A binder for LIM domain only protein 3 had to solve a mixed chemical problem. The site combined strand edges, whose backbone groups call for hydrogen-bond partners, with hydrophobic patches set among acidic and basic side chains that are costly to strip of water. All structures and outcomes described here were computed, and experiments might show different effects on binding.

The target sequence was: MLSVQPDTKPKGCAGCNRKIKDRYLLKALDKYWHEDCLKCACCDCRLGEVGSTLYTKANLILCRRDYLRLFGVTGNCAACSKLIPAFEMVMRAKDNVYHLDCFACQLCNQRFCVGDKFFLKNNMILCQTDYEEGLMKEGYAPQVR

The starting design, an 85-residue minibinder, was: GPSYYAYPDRESLLFALSMIDKSDEEMRRRVYERIDELRKQGASEEEAILEGLIFAREEFGFQEKLKAFRKALYKELEEENENNN

Backbone model:
């Protein structure tokens, strides 16, 4: 990637669109770059070093770490069963992961704060009130009165 | 008994925070001020970061901005998921 600038006209930088006046420049993706302009869109790390790998996807240039973070998965949400991309915020409880927006009581839709108790019944996330009310309806309804 | 406690996933929070770092200066400054306030009040690092990110979602629409960014980056994966749905 690193090259001495040719003796011809100064090259334009694909990153900032200005002429490169430096003695050294980077040659990548059939374009020319300042050393500081070829960098990961997520973490801003320089990608012009020897042995560096860059990835292009969705019109972005990415380092390997951030490419894997953006296109990997964390697992399946235990509430909605859909895959959670590795870049999304998640809540964890027991051996489960949840989308941030799925982590709420599935009957009353009240969200839980960090550290709140919640209950699992038939794979449903429930607050204490709805969990206890559900038990009364299933097993103790006649005795409530 | 049958109750459980939940906590945020640290790596997911740190990635979301890295996206805040690339946002406009006003949102970034106010999010970090909120995080710092919560830390001074005794919240753990993860609690404070999570609450700061929720603040960004509520006050600046950060969740919608993040969803738009994810769609642009995950167009290929979204097409696969739509075919499976």
């Amino acid at each position: 990637m690193l090259s001495v600038q040719p003796d011809t006209k100064p090259k334009g930088c694909a990153g900032c669109n200005r002429k490169i006046k430096d003695r050294y420049l980077l040659k990548a993706l059939d374009k020319y770059w300042h050393e500081d302009c070829l960098k990961c869109a997520c973490c801003d790390c320089r990608l012009g070093e020897v042995g560096s790998t860059l990835y292009t996807k969705a019109n972005l240039i990415l380092c390997r770490r951030d490419y894997l973070r953006l296109f990997g998965v964390t697992g399946n949400c235990a509430a909605c069963s859909k895959l959670i991309p590795a870049f999304e915020m998640v809540m964890r409880a027991k051996d489960n992961v949840y989308h941030l927006d799925c982590f709420a009581c599935q009957l009353c839709n009240q969200r839980f704060c960090v550290g709140d108790k919640f209950f699992l019944k038939n794979n449903m996330i429930l607050c204490q009130t709805d969990y206890e009310e559900g038990l009364m309806k299933e097993g103790y309804a006649p005795q409530v009165r | 008994g049958p109750s459980y406690y939940a906590y945020p996933d640290r790596e997911s929070l740190l990635f979301a925070l890295s996206m805040i770092d690339k946002s406009d200066e006003e949102m970034r400054r106010r999010v970090y001020e909120r995080i710092d306030e919560l830390r001074k009040q005794g919240a753990s690092e993860e609690e404070a970061i999570l609450e700061g990110l929720i603040f960004a979602r509520e006050e600046f629409g950060f969740q919608e901005k993040l969803k738009a960014f994810r769609k642009a980056l995950y167009k290929e994966l979204e097409e696969e998921n739509e075919n499976n749905n």

The binder's N-terminal loop paired with the target's backbone at V90, R92, G115 and F118, while helices 1, 3 and 4 covered the neighbouring surface. Each mutant was made from, and compared with, the best design so far, termed the parent. All replacements were in the binder.

The S18R/E47Q mutant greatly improved predicted binding relative to the starting design. In helix 1, S18 had lacked a steady partner, whereas the longer arginine reached the target's C43 and formed a salt bridge with its D66, despite the like charge of its R65 nearby. In helix 3, glutamine lay against target V114 as glutamate had. The new salt bridge offered a plausible explanation, but the replacements were not tested separately. Both were carried forward.

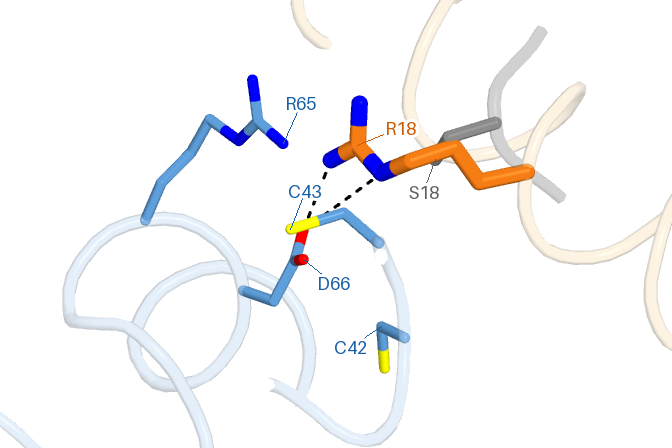
S18R is shown with target C42, C43, R65 and D66, with the old side chain gray, the new one orange and the target's residues blue. In every panel, a dashed line is a polar contact in that particular model; only those that persist from model to model count as bonds in the text.

When P8Y and R70W were made together, binding was expected to be far poorer than the parent's. Tyrosine in the loop kept proline's contacts with target M91 and V114 and added L100. Tryptophan in helix 4 retained arginine's hydrogen bond to the target's L70 backbone and its packing against F87, and also reached P85. Elsewhere, however, salt bridges from binder D9 to target R69 and from binder K22 to target D44 disappeared, suggesting that the bulky rings fitted at the expense of other contacts.

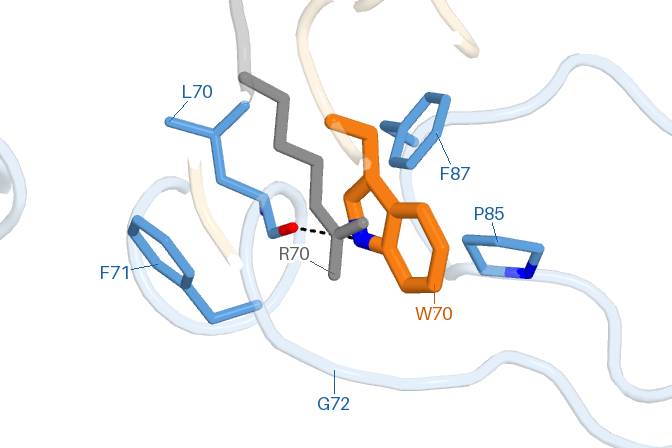
R70W is shown among target L70, F71, P85 and F87.

Against the target, R18W with R70V made for a much worse predicted binder. Tryptophan rested on target C42 and hydrogen-bonded to its backbone, but had no charge with which to bridge to D66. Valine still touched target F87 but gave up the bond to the L70 backbone. Either polar loss could have contributed.

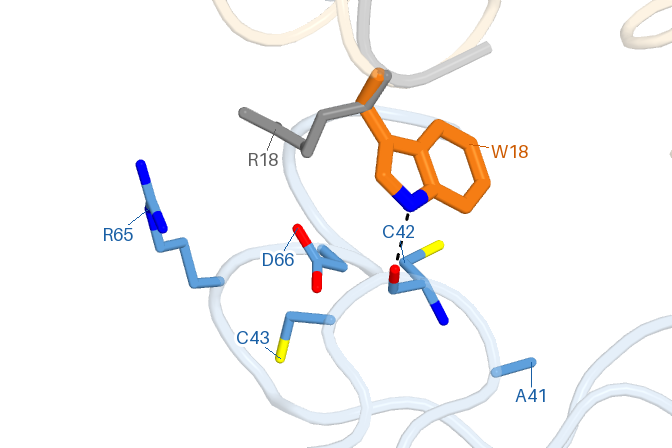
R18W is shown beside target C42, C43, R65 and D66.

The binder carrying L13V and R18D fell far short of the parent in modelled binding. Shortening L13 in helix 1 left it only grazing target M89. Aspartate at position 18 abandoned the target's C43 and D66 and paired with its R69, as suited the reversed charge. That alternative salt bridge apparently could not offset the combined losses.

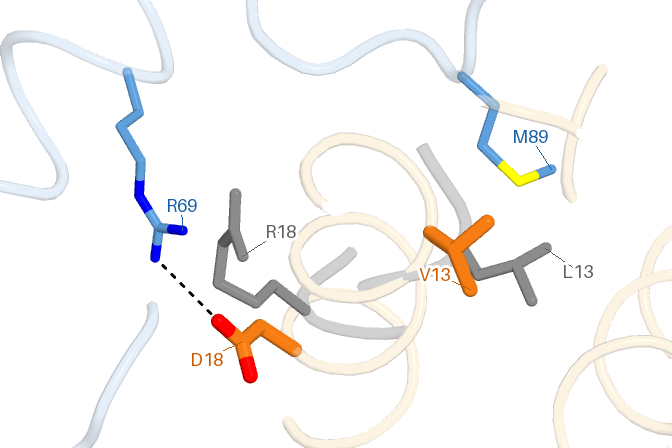
R18D and L13V are shown with target R69 and M89, with the old binder laid onto the new pose.

R70H alone sharply reduced predicted binding. Like arginine, histidine hydrogen-bonded to the target's L70 backbone and lay against F87, so the local contacts did not explain the result. The binder's loop did rearrange, with Y7 losing its backbone pairing to target R92, although the connection to position 70 was unclear.

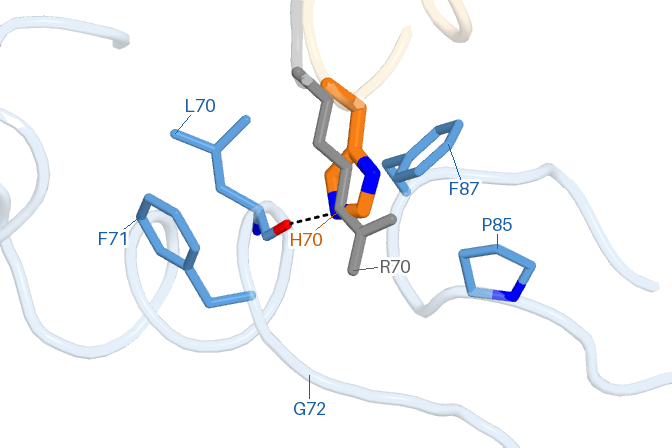
R70H is shown among target L70, F71, P85 and F87.

With P2V and F15V in place, binding was predicted to be much poorer, and the binder could not be placed reliably on the target. P2 had only brushed the surface around target F119, whereas F15 in helix 1 had nestled against the target's R69, L70 and F87. Valine is too small to fill the space of a phenyl ring, making F15V the likelier cause, though this remained an inference.

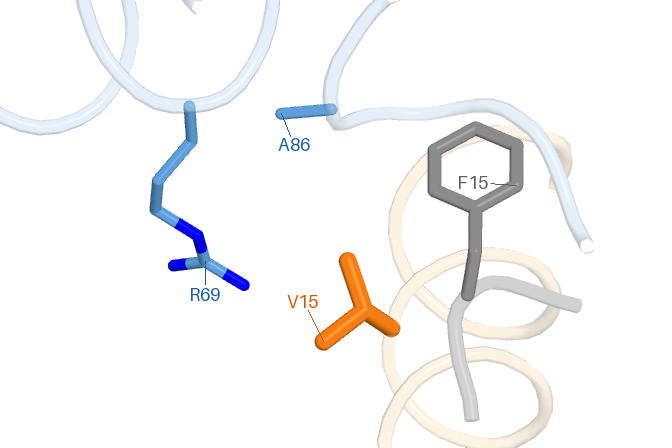
F15V is shown near target R69 and A86, with the old binder superimposed on the new pose.

Y7F together with R57M made for a far worse binder in the predictions, again without a dependable bound structure. In the parent, Y7 had touched target R92 and paired with its backbone, which phenylalanine could in principle also do. R57 in helix 3 had lain along target M89 and formed a salt bridge with D101. Methionine could mimic its packing but not its charge, a possible explanation that left a role for the lost tyrosine hydroxyl open.

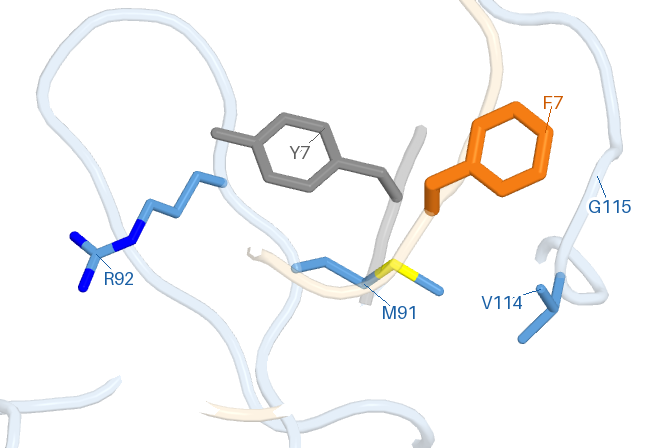
Y7F is shown with target M91, R92, V114 and G115.

The mutant bearing F15M and R70L underperformed the parent by a wide margin in computed binding. Its position on the target was too uncertain for new contacts to be assigned. Chemically, it exchanged the rigid ring beside target L70 and F87 for a flexible chain, and removed the hydrogen-bonding side chain at binder position 70.

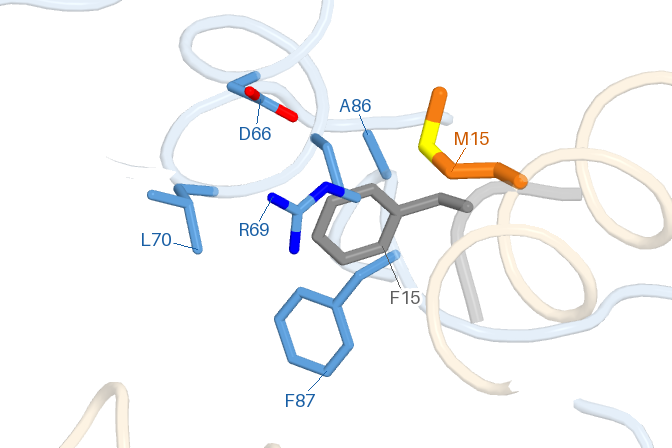
F15M is shown among target D66, R69, L70 and F87.

R70L on its own reduced predicted binding, plainly but less severely. Leucine preserved the contact with target F87, while its nonpolar side chain could not bond to the target's L70 backbone. The milder outcome implied that F15M had added to the damage in the preceding mutant, consistent with a preference for phenylalanine at position 15.

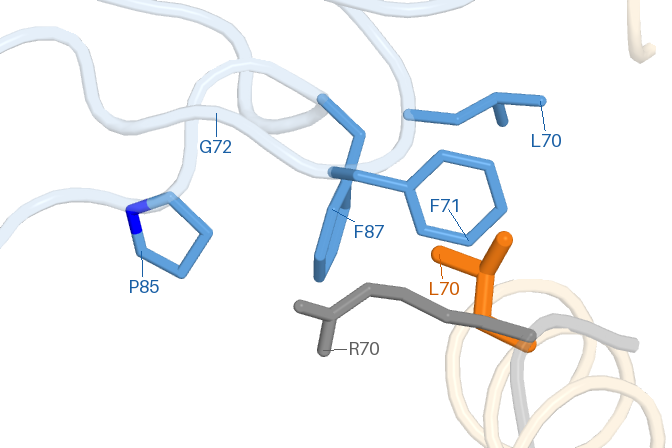
R70L is shown beside target L70, F71, P85 and F87.

When R70E was made, binding was expected to be far poorer. Glutamate stayed against target F87, but its hydrogen bond went to the backbone of A86 instead of L70. In helix 1, binder L13 lost target M89 and binder F15 lost target L70. Exchanging a positive hydrogen-bond donor for a negative acceptor may have shifted the binder enough to loosen this hydrophobic packing.

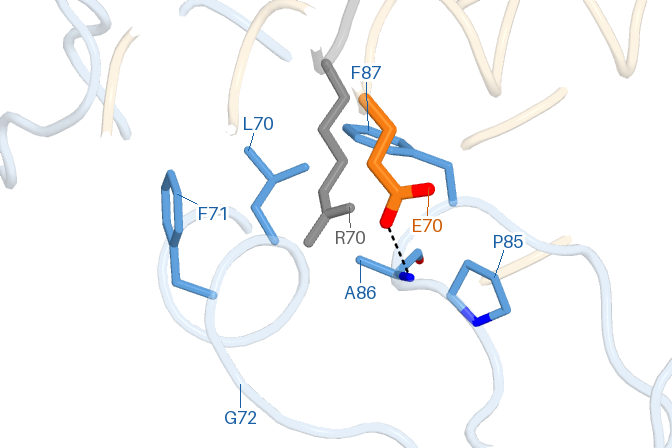
R70E is shown with target L70, P85, A86 and F87.

D9F made for a much worse predicted binder, with no trustworthy placement on the target. Sitting in the loop just before helix 1, D9 had formed salt bridges with the target's R69 and R92 while pairing with its V90 backbone. Phenylalanine offered those arginines no countercharge, and its bulk may also have disturbed the backbone pairing.

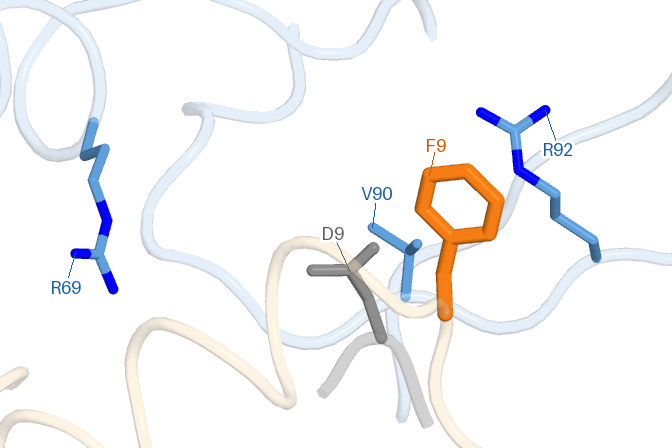
D9F is shown with target R69, V90 and R92.

The binder carrying E76N outperformed the parent in modelled binding. Glutamate in helix 4 had rested against target A58, which the shorter asparagine scarcely reached, so the contacts did not account for the gain. Removing a charge that had no salt-bridge partner on the target in the parent may have lowered the cost of shedding water. E76N joined S18R and E47Q in the new parent.

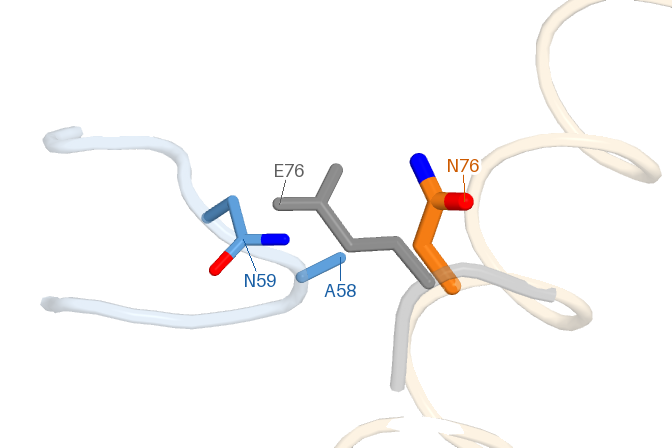
E76N is shown beside target A58 and N59.

The E46D/R70H mutant slightly improved predicted binding and became the parent. In helix 3, E46 had only skimmed target V114, and aspartate made no lasting contact. Histidine again preserved arginine's interactions with the target's F87 and L70 backbone. Because R70H had been strongly unfavorable earlier, its effect seemed to depend on E46D, E76N or both. The contacts did not reveal why, and neither new replacement could be credited alone.

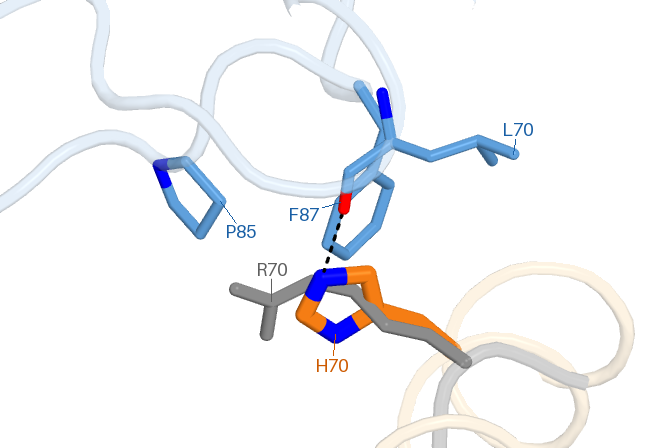
R70H is shown with target L70, P85 and F87.

With S12Q and R18Q introduced, binding was predicted to be far poorer than the parent's. The small S12 in helix 1 had fitted against target M89 while bonding to the V90 backbone. Glutamine added hydrogen bonds to the target's A86 and E88 backbone but lost the M89 packing, and binder D9 lost both its backbone pairing with target V90 and its bridge to R69. At position 18, glutamine gave up the salt bridge to target D66 and made only glancing contacts. The added hydrogen bonds seemed a poor exchange, although the effects of the two replacements could not be separated.

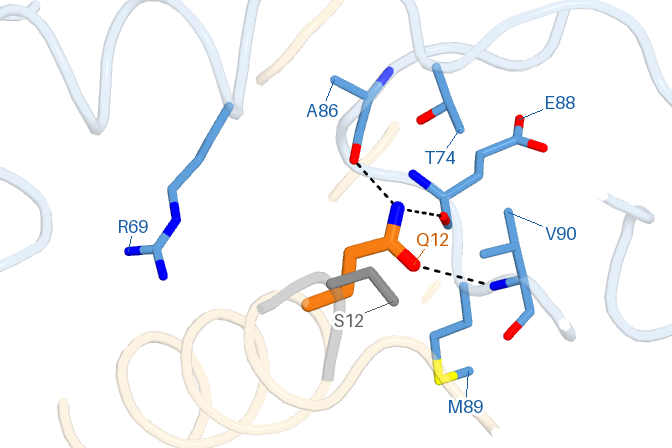
S12Q is shown among target A86, E88, M89 and V90.

The best design overall therefore carried S18R, E46D, E47Q, R70H and E76N, and was predicted to bind far better than the starting design. Its sequence was: GPSYYAYPDRESLLFALRMIDKSDEEMRRRVYERIDELRKQGASEDQAILEGLIFAREEFGFQEKLKAFHKALYKNLEEENENNN

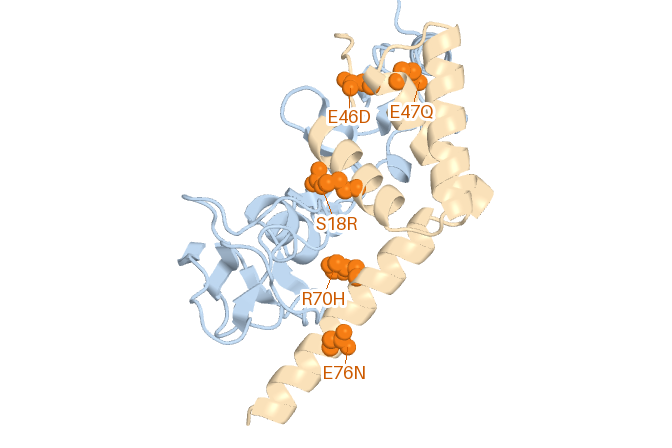
The final complex is shown with the target pale blue, the binder pale orange and the side chains that differ from the start as orange spheres.

Taken together, the predictions favored a binder whose N-terminal loop paired with the target's backbone and placed an aspartate at position 9 between target R69 and R92. They also favored arginines at 18 and 57 facing target D66 and D101, phenylalanine at 15 against target L70 and F87, and a small serine at 12 and a leucine at 13 against target M89, although these preferences came from paired replacements. Binder position 70 did best with arginine or, in the later background only, histidine, each touching target F87 and bonding to the L70 backbone, though those contacts alone were no guarantee. Neutral asparagine was preferred to glutamate at 76. The predictions argued against removing paired charges, trimming the hydrophobic face of helix 1, placing leucine or glutamate at 70, and adding larger side chains whose new contacts came at the cost of established ones.